An arginine on one helix of the target, a bacterial YCII-related domain-containing protein, marked the binding site, where it hydrogen-bonded to the last helix and tail of an 87-residue minibinder. All structures and effects on binding described here came from computational prediction, not from experiments.

Target sequence: MLYVLHAYDFTDEQALDRRLAARPHHFEGARQLKANGHFVMGGALLSPEGTMIGSMMVVDFEHEQALRQWLDAEPYVTGQVWEKIDIKPFRQADI

Starting binder sequence: SEEFDEAVERMSLEQLRALAEELFADMPPAELRELIEKLGNPELAARMLRFYLREYGRRIANGEMSEEEAERAADIIMAQLDPDNAF

Here is the predicted structure of the unmutated complex.
Amino acid sequence: MLYVLHAYDFTDEQALDRRLAARPHHFEGARQLKANGHFVMGGALLSPEGTMIGSMMVVDFEHEQALRQWLDAEPYVTGQVWEKIDIKPFRQADI
Amino acid sequence: SEEFDEAVERMSLEQLRALAEELFADMPPAELRELIEKLGNPELAARMLRFYLREYGRRIANGEMSEEEAERAADIIMAQLDPDNAF
């Protein structure tokens, strides 16, 4: 099952420092997801001014429980980078 | 040291870039300048460089980092500054 995540960063003064500290681990985790067939795509969510305000991911897991077990160990979750995460089952259009 | 961190905190973007180029011998000056221009946000660039100089630069300045570790740190910094690697 595909899932789409829209994650939005904390906006406090130290939030960027927490992202910078976690980001190498986040990228390593994403590389492992890709190697295991769980990562479809991802990138930065931007404000209209072009500043990063969060992240988007499309991932493939058997069920929501497996996704949430992975998410609990996510460096941006454990490092308090992402404040709010919206998760929906997702069906890609065939165009 | 605390003195290094305090000095880095007071530096301008130009001073931060020059210090990074001095401490990280494998950081190409032209490429670093291009990434800062591509980012298009001098205050953000300065904040990012201050963070990495405090995380890695202090250890290099004190002789606490091998050449291999310093090379990897330079690669990390350059990748993190690239807005196309945002995620």
């Amino acid at each position: 099952m595909l899932y789409v995540l829209h994650a939005y960063d904390f906006t406090d003064e130290q939030a960027l420092d927490r992202r910078l500290a976690a980001r190498p681990h986040h990228f390593e985790g994403a590389r492992q997801l890709k190697a295991n067939g769980h990562f479809v795509m991802g990138g930065a969510l931007l404000s209209p001014e072009g500043t990063m305000i969060g992240s988007m991911m499309v991932v493939d897991f058997e069920h929501e429980q497996a996704l949430r077990q992975w998410l609990d160990a996510e460096p941006y979750v454990t490092g308090q980078v992402w404040e709010k995460i919206d998760i929906k089952p997702f069906r890609q259009a065939d165009i | 040291s605390e003195e290094f961190d305090e000095a880095v905190e007071r530096m301008s973007l130009e001073q931060l870039r020059a210090l990074a180029e001095e401490l990280f011998a494998d950081m190409p000056p032209a490429e670093l300048r291009e990434l800062i221009e591509k980012l298009g946000n001098p205050e953000l660039a300065a904040r990012m460089l201050r963070f990495y100089l405090r995380e890695y630069g202090r250890r290099i300045a004190n002789g606490e980092m091998s050449e291999e570790e310093a090379e990897r740190a330079a690669d990390i910094i350059m990748a993190q500054l690239d807005p196309d690697n945002a995620f």

That arginine, the target's Arg23, met the binder's Gln80 and Asn85. The binder's fourth helix laid Arg47, Met48 and Phe51 against the target's Leu16 to Ala21 stretch, while its terminal Phe87 sat between target helix and strand residues. Each variant was made from the baseline, the best design up to that point, and compared with it.

## Variant 1: A86Y

Ala86, in the binder's tail, only grazed the target's Arg23, Gly43, Ala44 and Met52. With tyrosine there, predicted binding was essentially unchanged. The ring rested on target Arg23 and Met52, and the backbone hydrogen-bonded to that of Ala44, but these contacts brought no clear benefit and the substitution was not kept.

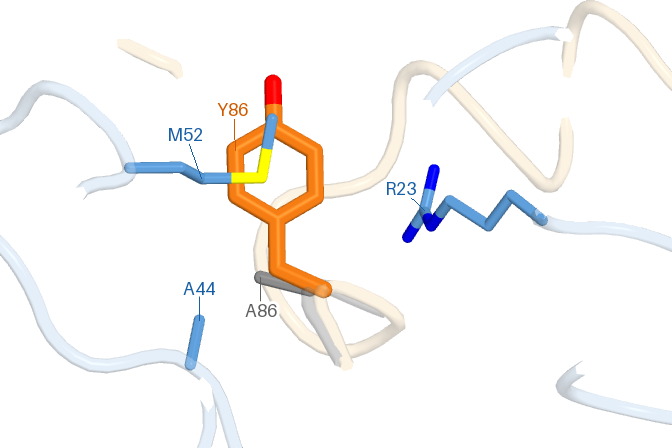
A86Y, with the old side chain in gray, the new one in orange, and target Arg23, Ala44 and Met52 in blue. The close-ups each come from a single predicted structure, whose polar contacts are dashed; the text follows the consensus of the predictions, so the two can differ.

## Variant 2: R47K

The binder's Arg47 formed a salt bridge with target Asp17, hydrogen-bonded to the Glu13 backbone and leaned on Leu16. The lysine variant was predicted to bind worse and could not be placed reliably on the target. Since the charge was preserved, arginine's reach and branched hydrogen-bonding group probably mattered.

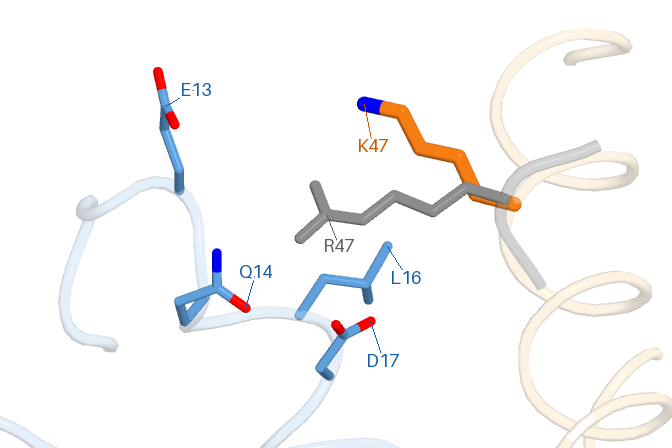
R47K beside target Glu13, Gln14, Leu16 and Asp17.

## Variant 3: R47W

Tryptophan next replaced the same arginine, the partner of target Glu13, Leu16 and Asp17. Predicted binding was reduced, and no dependable complex emerged. A bulky, neutral ring presumably could not stand in for arginine's polar contacts.

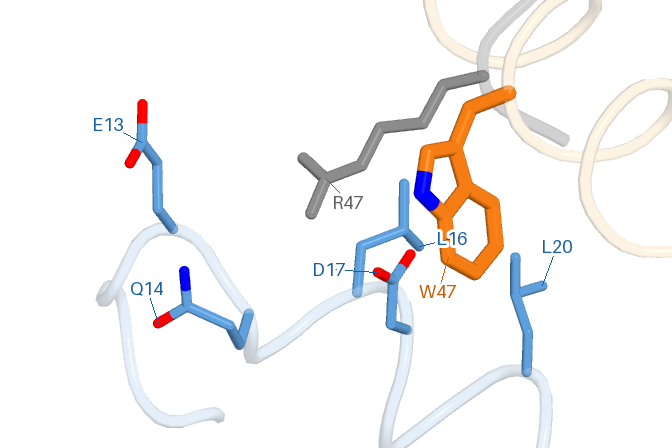
R47W overlaid on the baseline pose, with target Glu13, Gln14, Leu16, Asp17 and Leu20.

## Variant 4: R47M and F87G

The binder's Arg47 became methionine and its Phe87 became glycine. The phenyl ring had occupied a pocket lined by target His26, Phe27, Ala30, Phe39, Gly42, Gly43 and Met57. This pair was predicted to bind worse, with an uncertain placement. Removing the salt bridge to target Asp17, emptying the pocket, or both could have been responsible.

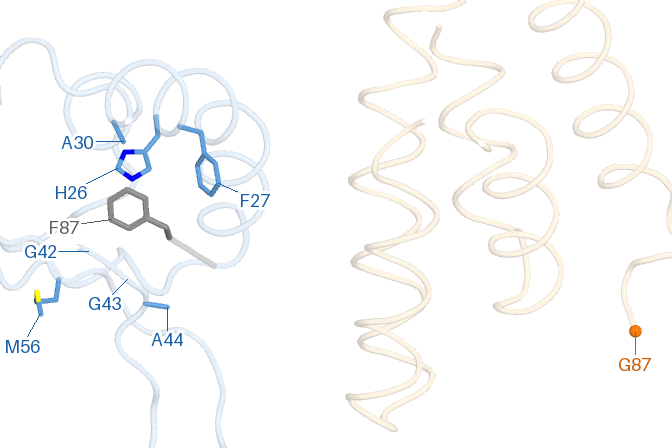
F87G overlaid on the baseline pose, with target His26, Phe27, Ala30, Gly42, Gly43, Ala44 and Met56.

## Variant 5: F51S

Serine replaced the binder's Phe51, which covered target Asp17, Leu20 and Ala21. Predicted binding fell, and the model found no convincing arrangement. Serine was probably too small and polar to cover this largely nonpolar patch of helix.

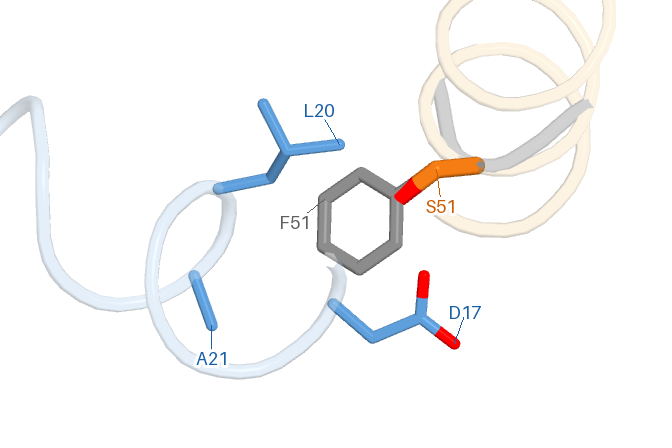
F51S overlaid on the baseline pose, with target Asp17, Leu20 and Ala21.

## Variant 6: Y52F

Tyr52, on the binder's fourth helix, lightly brushed target Leu20. Removing its hydroxyl improved predicted binding, and Y52F entered the baseline. Phenylalanine touched Leu20 just as lightly, so the contacts did not explain the gain.

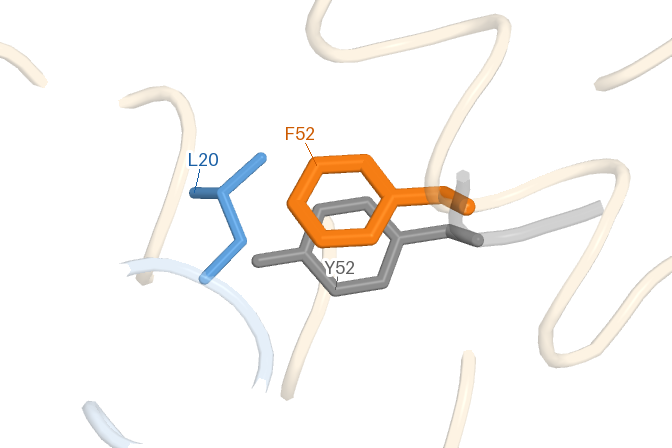
Y52F near target Leu20.

## Variant 7: A79Y and F87S

Tyrosine replaced Ala79, which sat on the binder's fifth helix without a consistent target contact, and serine replaced the pocket-filling Phe87. The variant was predicted to bind far worse. No reliable complex was obtained. Loss of the phenyl ring was a plausible cause, although the tyrosine's effect could not be separated.

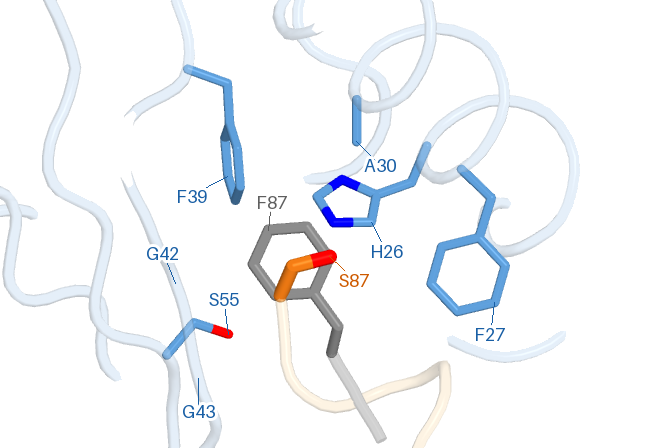
F87S among target His26, Phe27, Ala30, Phe39, Gly42, Gly43 and Ser55.

## Variant 8: Q80R and N85Q

The binder's Gln80 lay against target Leu20 and Arg23, and both it and binder Asn85 hydrogen-bonded to Arg23 through their backbones. Changing them to arginine and glutamine, respectively, greatly reduced predicted binding and left the binder's position unresolved. A new positive charge beside target Arg23 may have been repelled, but neither substitution was tried alone.

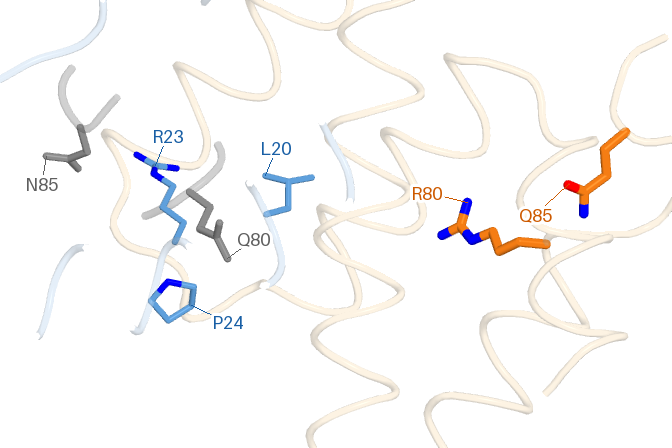
Q80R and N85Q overlaid on the baseline pose, with target Leu20, Arg23 and Pro24.

## Variant 9: L44Y and N85L

Leu44, on the binder's fourth helix, only skimmed target Leu16 and became tyrosine. Binder Asn85, whose backbone bonded to target Arg23, became leucine. Predicted binding was greatly improved, and both substitutions were carried forward.

Tyr44 pressed against target Leu16 and Thr51 and hydrogen-bonded to the Met52 backbone, while Leu85 simply kept the existing backbone bond. Elsewhere, binder Asn41 and Ala86 gained hydrogen bonds to the backbones of target Glu49 and Ala44, respectively, and binder Ile76 met target Pro24. Tyrosine, with a ring for packing and a hydroxyl able to reach the target loop, seemed the likelier contributor, though the pair left this unproven.

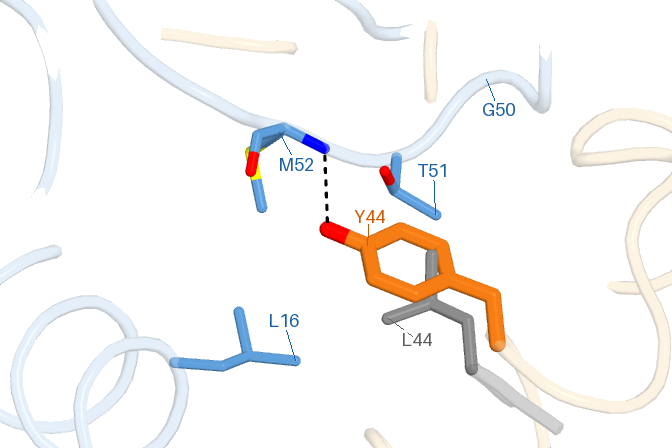
L44Y with target Leu16, Gly50, Thr51 and Met52.

## Variant 10: F51W and F52Y

Tryptophan replaced the binder's Phe51 over target Asp17, Leu20 and Ala21, and binder Phe52, at the edge of Leu20, reverted to tyrosine. The result was predicted to bind worse. Both positions kept their contacts, but the binder lost a salt bridge from Arg54 to target Asp17, the packing of Ile76 on target Pro24, and a hydrogen bond from Gln80 to the target's Leu20 backbone. The larger ring may have shifted the binder, although undoing Y52F could also have accounted for the decline.

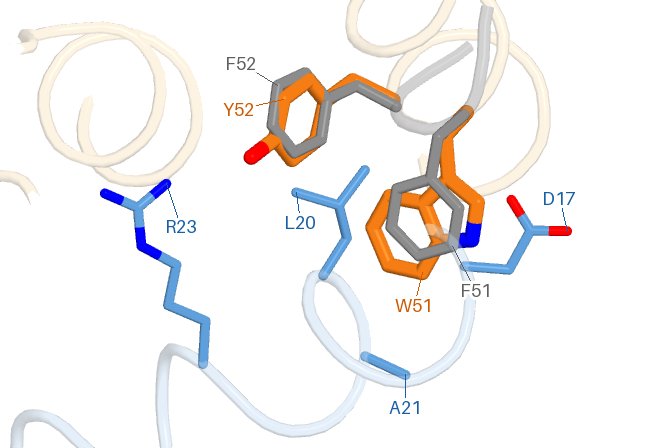
F51W and F52Y facing target Asp17, Leu20, Ala21 and Arg23.

## Variant 11: Y44L and F87D

The binder's Tyr44, which touched target Leu16, Thr51 and Met52, returned to leucine, and its Phe87 in the pocket became aspartate. Predicted binding dropped sharply, with no trustworthy model of the complex. Losing the tyrosine's hydrogen bond and offering a charge to a mostly nonpolar pocket probably both contributed.

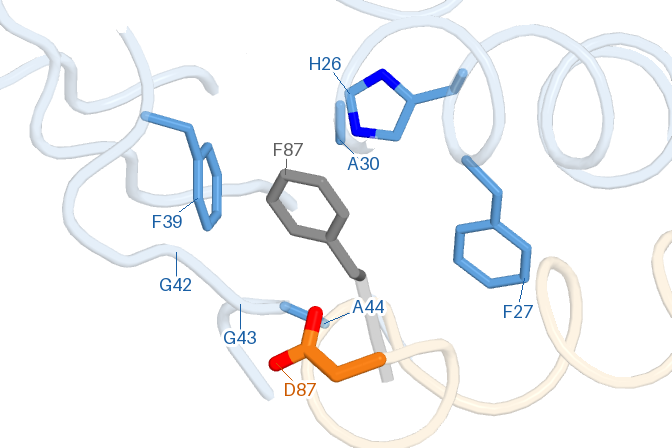
F87D overlaid on the baseline pose, with target His26, Phe27, Ala30, Phe39, Gly42, Gly43 and Ala44.

## Variant 12: L39Q and A86Y

Glutamine replaced Leu39, on the binder's third helix, which had no lasting target contact. Tyrosine replaced binder Ala86, whose backbone paired with that of target Ala44. This variant was predicted to bind better and became the baseline.

Tyr86 kept the backbone bond and added packing against target Leu46 and Met52, while Gln39 stayed out of the interface. Binder Gln80 gained a hydrogen bond to target Arg23, and binder Ile76 left target Pro24. A86Y had made no clear difference in variant 1, so either the intervening substitutions let its ring settle more usefully or L39Q helped indirectly.

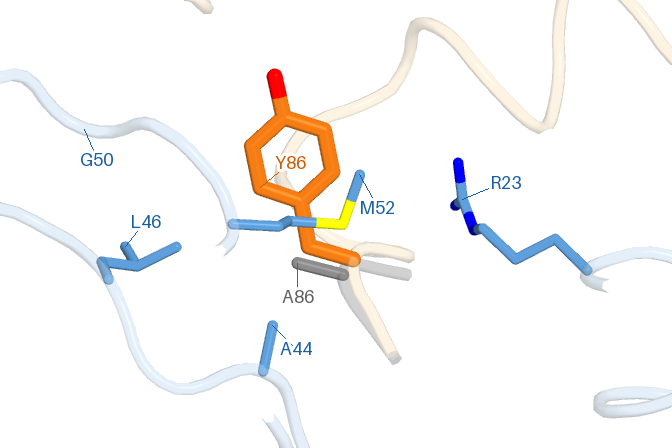
A86Y with target Arg23, Ala44, Leu46, Gly50 and Met52.

## Variant 13: F87S

Serine again replaced the binder's Phe87 in the target pocket, this time as the only substitution. Predicted binding was reduced. The residue's backbone hydrogen-bonded to target Arg19, Arg23 and Tyr76, but its packing shrank to Gly43 alone. Backbone bonds apparently could not compensate for a vacant pocket.

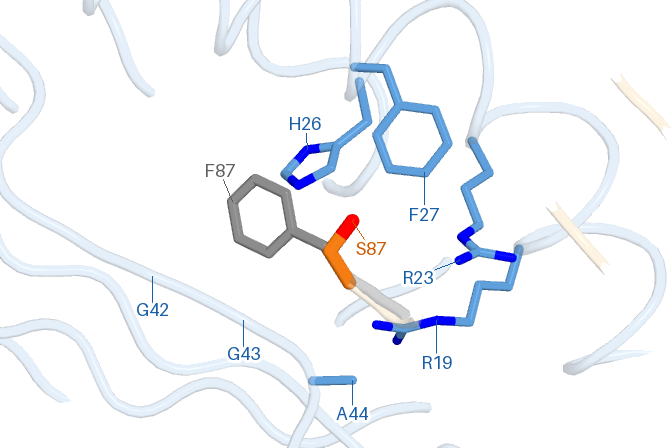
F87S with target Arg19, Arg23, His26, Phe27, Gly42, Gly43 and Ala44.

## Variant 14: Y44P

The binder's Tyr44, spanning target Leu16, Thr51 and Met52, was changed to proline. A large reduction in predicted binding followed. Proline made only glancing contact with target Thr51, and binder Asn41 lost its bond to target Glu49. Besides lacking tyrosine's reach, proline may have distorted the helix.

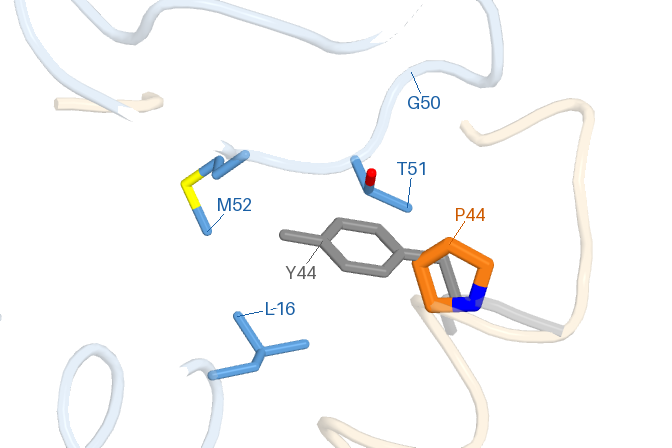
Y44P beside target Leu16, Gly50, Thr51 and Met52.

## Variant 15: R17Q and Y44L

Arg17, on the binder's second helix and without a steady target partner, became glutamine, while leucine replaced Tyr44 against target Leu16, Thr51 and Met52. The variant was predicted to bind far worse. Leu44 retained only the Thr51 contact, and binder Tyr86 lost its backbone bond to target Ala44. An effect of R17Q could not be excluded, but this result and the proline variant both pointed to the missing tyrosine.

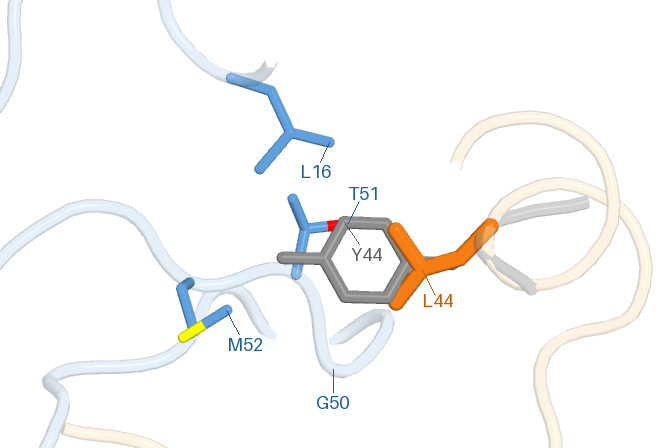
Y44L beside target Leu16, Gly50, Thr51 and Met52.

## Variant 16: L85Q

The binder's Leu85, bonded through its backbone to target Arg23, became glutamine. Predicted binding stayed about the same, and leucine was retained. The backbone bond persisted, although binder Phe87 lost contact with target Ala30. The side chain here seemed to matter little, which suggested that Q80R drove the result in variant 8 and L44Y in variant 9.

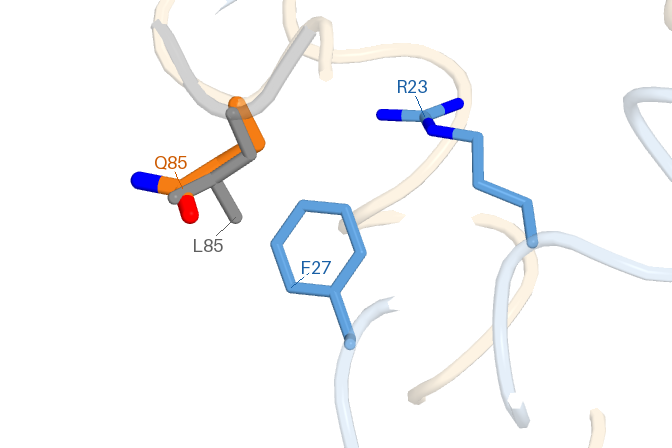
L85Q near target Arg23 and Phe27.

## The final design and the target's preferences

The best design was variant 12, which carried L39Q, L44Y, Y52F, N85L and A86Y. It was predicted to bind far better than the starting binder, with a confidently modelled interface.

Final binder sequence: SEEFDEAVERMSLEQLRALAEELFADMPPAELRELIEKQGNPEYAARMLRFFLREYGRRIANGEMSEEEAERAADIIMAQLDPDLYF

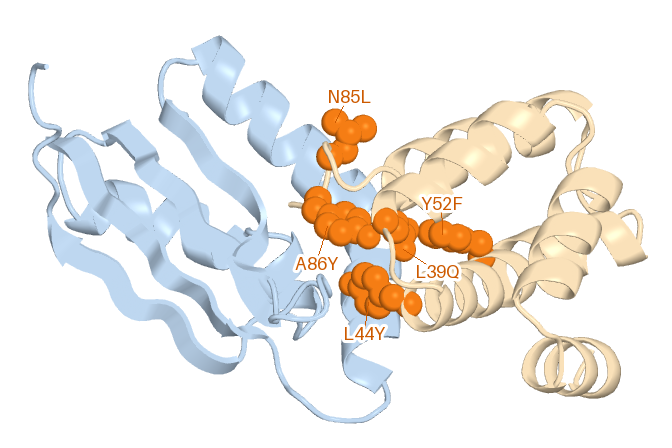
The final complex, with the target in pale blue, the binder in pale orange, and side chains that differ from the start as orange spheres.

The predictions favored a binder that held this target with both a helix and a tail. On the helix, they favored tyrosine at 44 to reach the target's Met52 backbone, arginine at 47 to pair with target Asp17, and phenylalanines at 51 and 52 around target Leu20. In the tail, they favored phenylalanine at 87 to fill the nonpolar pocket and, less certainly, tyrosine at 86 over target Leu46 and Met52. Binder Gln80 and the tail's backbone engaged target Arg23, with position 85 accepting either leucine or glutamine.

The predictions disfavored replacing binder Tyr44 or Arg47, even with lysine for the latter, and putting a small polar residue at 51 or 87. On the weaker evidence of paired substitutions, they also argued against tryptophan at 51, a positive charge at 80 and an acidic side chain at 87.